Side-chain recognition between a nanobody and a fungal EF-hand protein

The target, an EF-hand domain-containing protein from Physalacriaceae, or possibly one domain of it: MPARLLDEEGDITPEFEAALRVMFAKYASPSSNTLSRAQIQQYFLDTNGVPSPDSEIDEIMEFMDIDEDTGNLTFGGFMQIYQLQTENDEAETWKDLEKHGYNRDLQQN

The starting nanobody: QVQLVESGGGLVQPGGSLRLSCAASRSILGYIYMGWYRQAPGKERESVASHDIKGNTNYADSVKGRFTISRDNAKNTVYLQMNSLKPEDTAVYYCTTRALFDEESSWGQGTQVTVSS

This is the structural model for those sequences.
């Protein structure tokens, strides 16, 4: 049936990671491979149709993996957001994946 | 909605030990923060011990070296090992969690710890 997003230990599967890397790369600064606050907001605007509240971005910056040199979100931090979301509401994660062109087999059209 | 159920409280003599458990109704892998707070009569609720998603553990100065927070992800349970208990540790102990983007933490109903001779 649908591709598996998390393994039995709750870790992101290789297939899900590959999709997330493509999604991240669309927004990340090429030189740093990180997302600034503005780039995170653009990601959420494109993905959800609305920007996220500043308080949610603040939580990302507080709790997720951040590059110390730039203060920006790493790909590891981006995966952490999706691991947490998927544990709590996998259907929401599938909505995000579909918005970015992925089918239930985690393949792009 | 997540349910948190604390257990393991009771009456203990000074110098004794207790182990508190907090069983969650959902996977604890989905939370950015899990911790223990306590509230003594007439006092405000205070943080005792916490573990966050970054792997940091934090303890109130008054319990450092005596209390240890731990977790068992397979059982969706967080523990507080309390050693060398003192009368000032008497309080209702609450387990709490917070998920990413939640405005409010989830709380258990609490378990009473009483340290008295």
């Amino acid at each position: 049936m649908p591709a598996r997003l998390l393994d039995e230990e709750g870790d992101i599967t290789p297939e899900f990671e590959a999709a997330l890397r493509v999604m991240f790369a669309k927004y990340a600064s090429p030189s740093s491979n990180t997302l600034s606050r503005a780039q995170i907001q653009q990601y959420f605007l494109d993905t959800n149709g609305v920007p996220s509240p500043d308080s949610e971005i603040d939580e990302i910056m507080e709790f997720m993996d951040i590059d110390e040199d730039t203060g920006n979100l790493t790909f590891g931090g981006f995966m952490q957001i999706y691991q947490l979301q998927t544990e709590n509401d996998e259907a929401e994660t599938w909505k995000d994946l579909e918005k970015h062109g992925y089918n239930r087999d985690l393949q792009q059209n | 909605q997540v349910q948190l159920v604390e257990s393991g409280g009771g009456l203990v003599q000074p110098g004794g030990s207790l182990r508190l458990s907090c069983a969650a109704s959902r996977s604890i892998l989905g939370y950015i923060y899990m911790g223990w707070y306590r509230q003594a009569p007439g006092k405000e609720r205070e943080s005792v011990a916490s573990h966050d998603i970054k792997g940091n553990t934090n303890y109130a100065d008054s319990v450092k070296g005596r209390f240890t927070i731990s977790r068992d992800n397979a059982k969706n349970t967080v523990y507080l090992q309390m050693n060398s208990l003192k009368p000032e540790d008497t309080a209702v102990y609450y387990c709490t969690t917070r998920a990413l983007f939640d405005e409010e933490s989830s709380w258990g109903q609490g378990t009473q710890v009483t340290v008295s001779s």

The site was largely helical, with hydrophobic target residues (I60, F63, I81, L84) alongside acidic ones (E56, E59, E62, E87). The nanobody, numbered sequentially along its chain, met it with CDR1 near E87 and N88, CDR2 at F63, and CDR3 around E59. All structures and binding effects here were computed, and none should be taken as an experimental finding. Each candidate was made from, and compared with, the best design so far, called the parent.

With Y31F in CDR1, the modelled complex seemed more tightly bound, and this candidate became the parent. Both rings only grazed target L84, so the contacts did not explain the benefit of removing the hydroxyl.

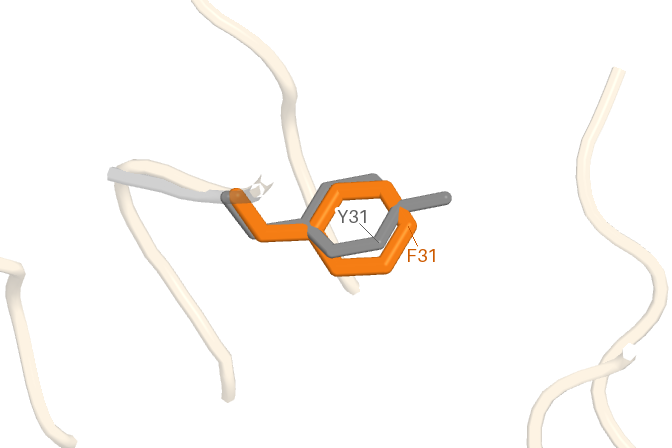
Y31F, with the old side chain gray and the new one orange; target residues, blue in other close-ups, are too distant to be drawn. These views use one predicted model apiece and draw its polar contacts as dashes; the text follows the consensus of the predictions, so the two can differ.

R98F in CDR3 sent predicted binding far below the parent's. The arginine had formed a salt bridge with target E59, and the model could not confidently place the candidate. Phenylalanine offers a carboxylate neither charge nor a hydrogen-bond donor, a likely cause of the loss.

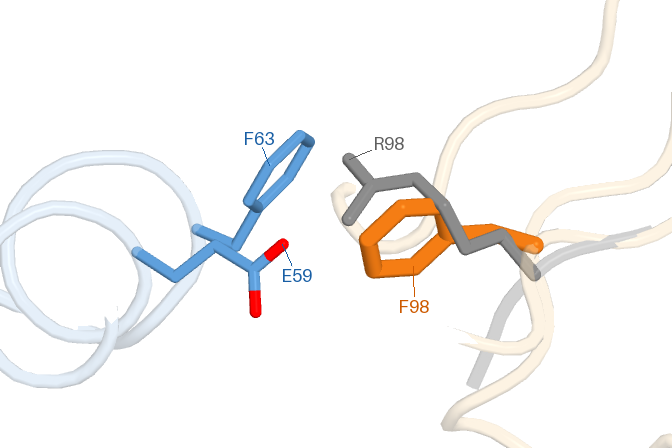
R98F laid onto the parent's pose, near target E59 and F63.

The model estimated that R26K/L29A/G30R/R98S greatly diminished binding, leaving no reliable pose. In the parent, R26 had brushed target N88, L29 had packed on E87, the G30 backbone had hydrogen-bonded to N88, and R98 had paired with E59. With CDR1 and CDR3 both disturbed, no one swap could be blamed.

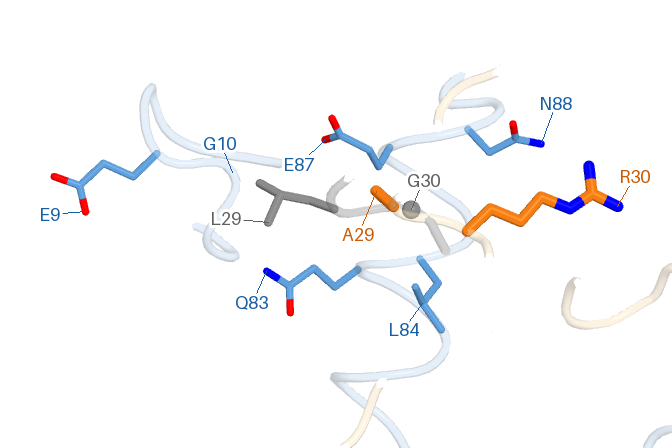
G30R and L29A near target L84, E87 and N88.

Predicted binding under I53N/F101I was severely impaired, and the pose was uncertain. I53 in CDR2 had rested on target F63, M64 and L84, a greasy surface ill suited to asparagine. F101 in CDR3 had packed on E56 and I60 while its backbone hydrogen-bonded to E59. Either swap could have been responsible.

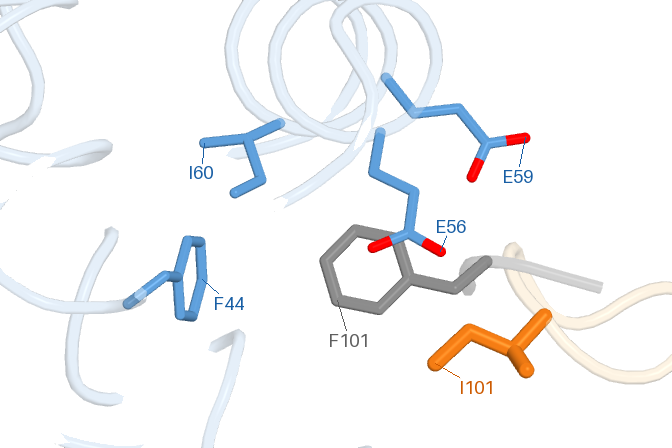
F101I laid onto the parent's pose, near target F44, E56, E59 and I60.

For L29S, computed affinity decreased relative to the parent. Leucine had packed on target E87, whereas serine barely reached E87 and L84. Even glutamate has methylene groups on which a nonpolar residue can lie, and here serine apparently gave up that contact without compensation.

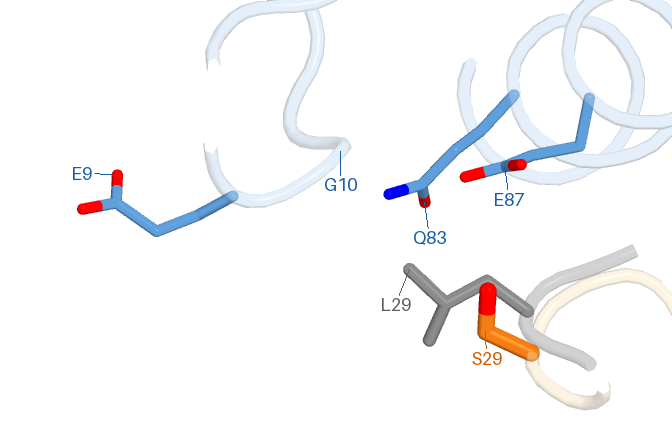
L29S near target E9, Q83 and E87.

With L29R/R98M/A99N, the modelled complex seemed far more loosely bound and had no dependable pose. The swaps replaced the leucine on target E87, the arginine paired with E59, and an alanine that skimmed N88. A new positive charge in CDR1 did not make up for the changes as a whole.

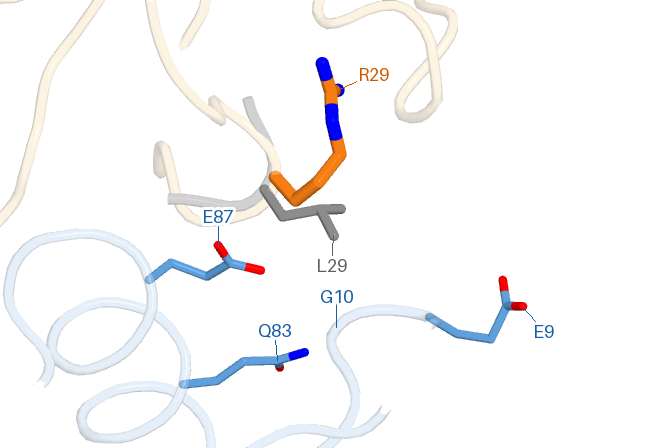
L29R near target E9, Q83 and E87.

F101T put predicted binding sharply down against the parent, with no trustworthy placement. As a lone swap, it showed that this position mattered in itself. A small polar threonine presumably could not cover target E56 and I60 as the ring had, and may also have unsettled the backbone hydrogen bond to E59.

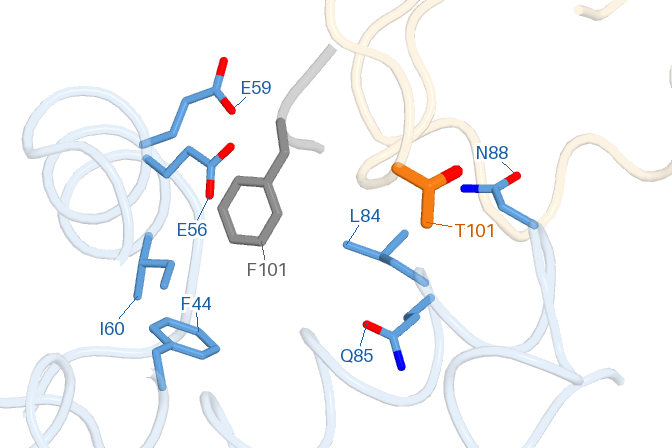
F101T laid onto the parent's pose, near target E56, E59 and I60.

The model estimated that I32V/R98H left binding about unchanged, and the parent was retained. Valine packed on target F63 as isoleucine had, histidine replaced the salt bridge to E59 with a hydrogen bond, and binder K54 gained contact with M64. A polar partner for E59 thus seemed adequate, even without a full charge.

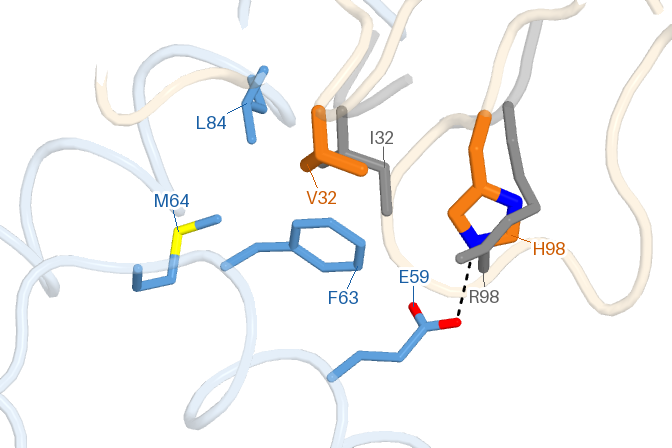
I32V and R98H near target E59, F63, M64 and L84.

Predicted binding under F31L/R98I was impaired. Leucine grazed target L84 much as phenylalanine had, but isoleucine hardly touched E59. The lost salt bridge was the likelier cause, although the two swaps were not separated.

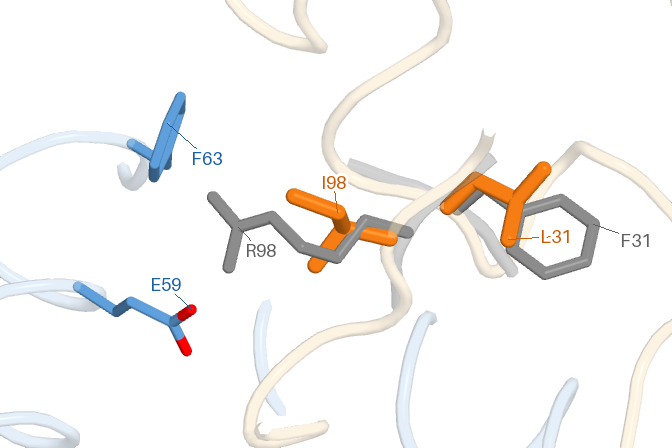
R98I and F31L near target E59 and F63.

For L29S/G30A/Y33I/M34L, all in CDR1, computed affinity increased, and this candidate became the parent. Serine now hydrogen-bonded to target E87. A30 kept the backbone bond to N88, added one to E87 and packed against that residue. I33 reached F63, where tyrosine had made no steady contact, while position 34 stayed clear of the target. Binder S27 lost its hydrogen bond to E87. L29S had been unfavorable alone, so its effect seemed to depend on its neighbors, or else their gains outweighed it.

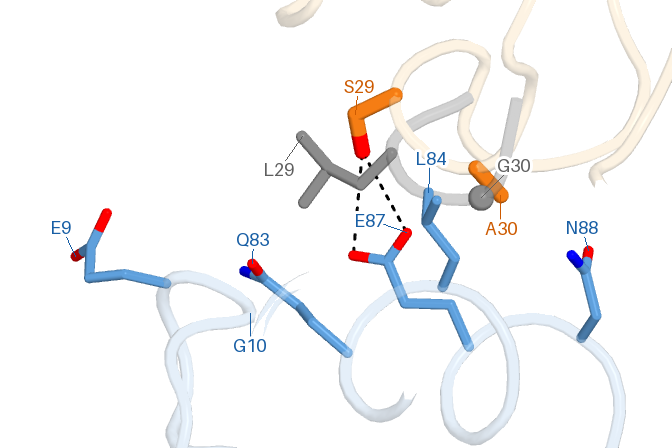
G30A and L29S near target L84, E87 and N88.

With S29T/I33V/I53G/K54H, the modelled complex seemed much more loosely bound, and its geometry was unresolved. S29 had hydrogen-bonded to target E87, and K54 to the backbone of E62. I33, I53 and K54 had all packed on F63, with I53 also on L84. Stripping cover from F63 was a plausible cause, since glycine has no side chain to offer.

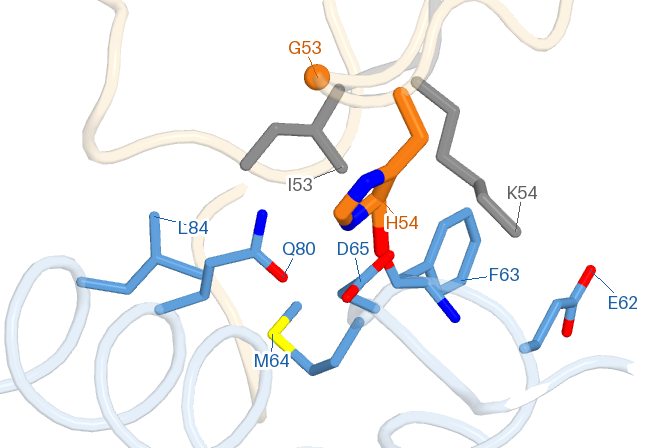
K54H and I53G near target E62, F63, M64 and L84.

F31I/R98I drove predicted binding far down, with no convincing pose. F31 had only skirted target L84, whereas R98 had supplied the salt bridge to E59. The fall exceeded that of F31L/R98I, but both the parent and residue 31 differed, so the reason remained open.

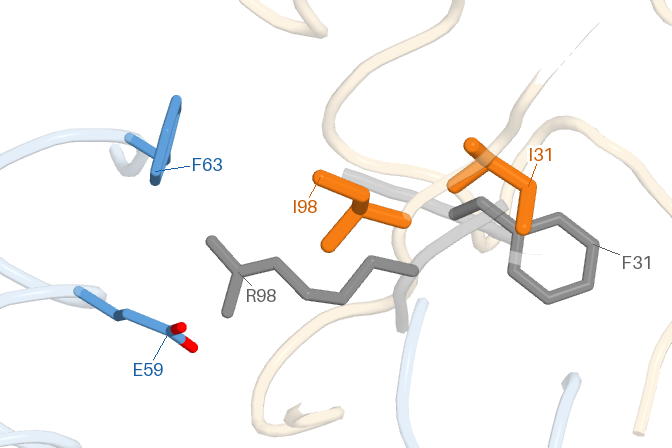
R98I and F31I near target E59 and F63.

The model estimated that L100Y/F101K greatly diminished binding and could not settle on a pose. L100 had packed on target I81 and L84, and F101 on E56 and I60. Although lysine might seem suited to the nearby glutamates, this pair put polar groups where nonpolar side chains had fitted, probably at a cost in packing.

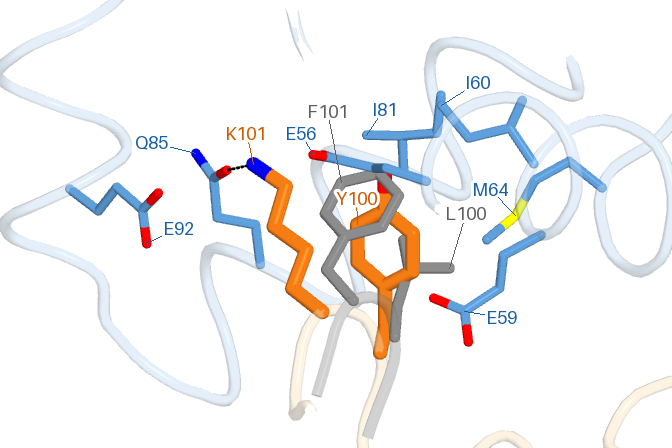
L100Y and F101K near target E56, E59, I60 and I81.

Predicted binding under S29N/R98K was improved, and both swaps were carried forward. Asparagine traded serine's hydrogen bond to target E87 for glancing contacts with E9, Q83, L84 and E87. Lysine preserved the salt bridge to E59, and binder I53 regained contact with M64. These shifts did not clearly account for the gain, but they showed that E59 accepted either cation.

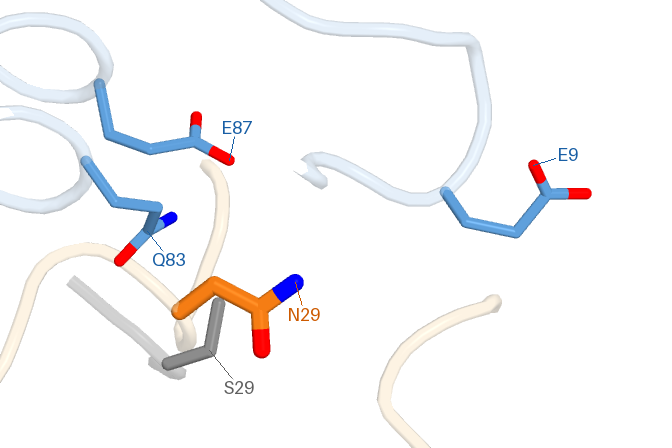
S29N near target E9, Q83 and E87.

For N29L/A30G/D102Q, computed affinity increased again, giving a new parent. Positions 29 and 30 reverted to their starting residues: leucine packed on target E87, glycine kept the backbone bond to N88, and S27 recovered its hydrogen bond to E87. Q102 in CDR3 barely met E59, like the aspartate before it. Removing a negative charge near that glutamate may have helped, though this was not tested alone.

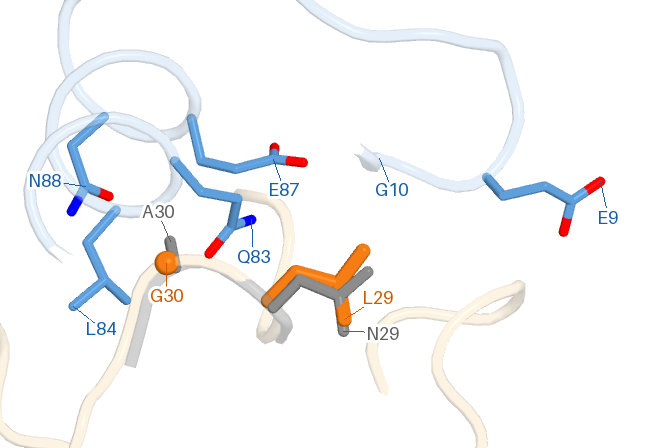
N29L and A30G near target L84, E87 and N88.

With L29I/G30A/F31L/F101I, the modelled complex seemed far more loosely bound and lacked a credible pose. The CDR1 swaps altered residues contacting target E87 and N88 and grazing L84. A30 had been tolerated earlier, whereas every replacement of F101 had accompanied a large loss, making the missing ring over E56 and I60 the chief suspect.

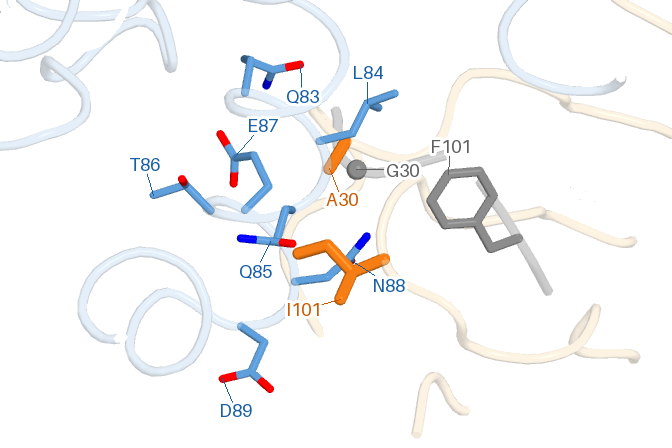
F101I and G30A laid onto the parent's pose, with target L84, E87 and N88 among the residues drawn.

D52E/L100F/F101S left predicted binding far below the parent's, again without a secure placement. D52 in CDR2 had lain against target F63, and L100 against E59, I81 and L84. Serine removed the ring from E56 and I60, and a phenylalanine one position earlier evidently did not compensate.

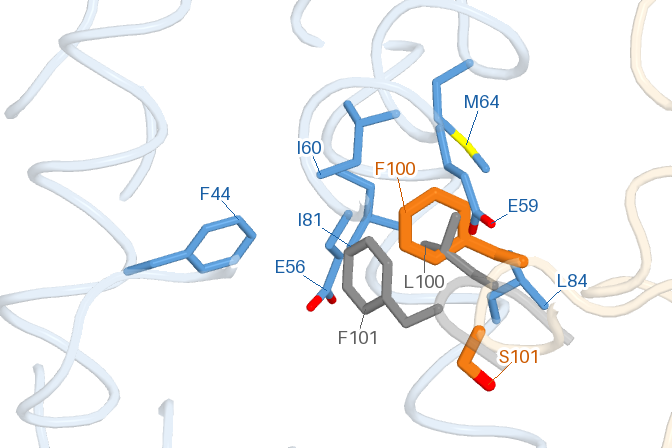
L100F and F101S near target E56, I60, I81 and L84.

The best design overall was the N29L/A30G/D102Q candidate, which differed from the start by Y31F/Y33I/M34L/R98K/D102Q. It had a confidently modelled interface and was predicted to bind far better than the starting nanobody.

Its sequence: QVQLVESGGGLVQPGGSLRLSCAASRSILGFIILGWYRQAPGKERESVASHDIKGNTNYADSVKGRFTISRDNAKNTVYLQMNSLKPEDTAVYYCTTKALFQEESSWGQGTQVTVSS

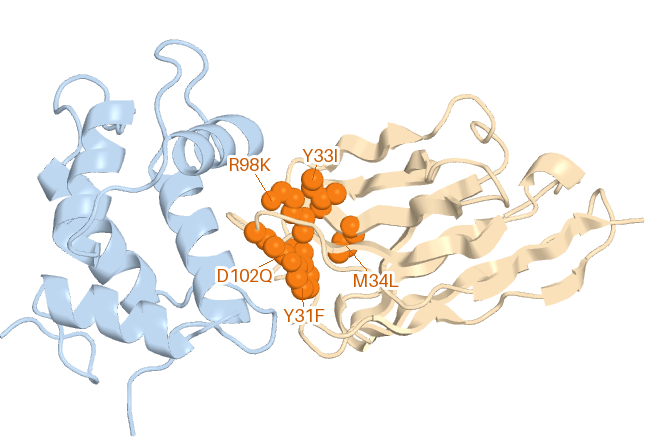
The final complex, with the target pale blue, the binder pale orange, and side chains that differ from the start as orange spheres.

Against this target, the predictions favored hydrophobic packing bordered by polar contacts. In CDR3, they favored phenylalanine at 101 over target E56 and I60, leucine at 100 on I81 and L84, and lysine or arginine at 98 facing E59, with histidine tolerated in one combination. Target F63 was covered by binder I32, I33, D52, I53 and K54, with the branched aliphatic residues supplying nonpolar surface. In CDR1, the preferred arrangement had S27 and L29 on target E87, a small residue at 30 whose backbone bonded to N88, and phenylalanine rather than tyrosine at 31, although position 29 also accepted polar residues in some combinations. The changes to avoid were replacing F101 and putting a nonpolar residue at 98. Small or polar residues at 53 and aromatic ones at 100 also fared poorly, but appeared only alongside other swaps.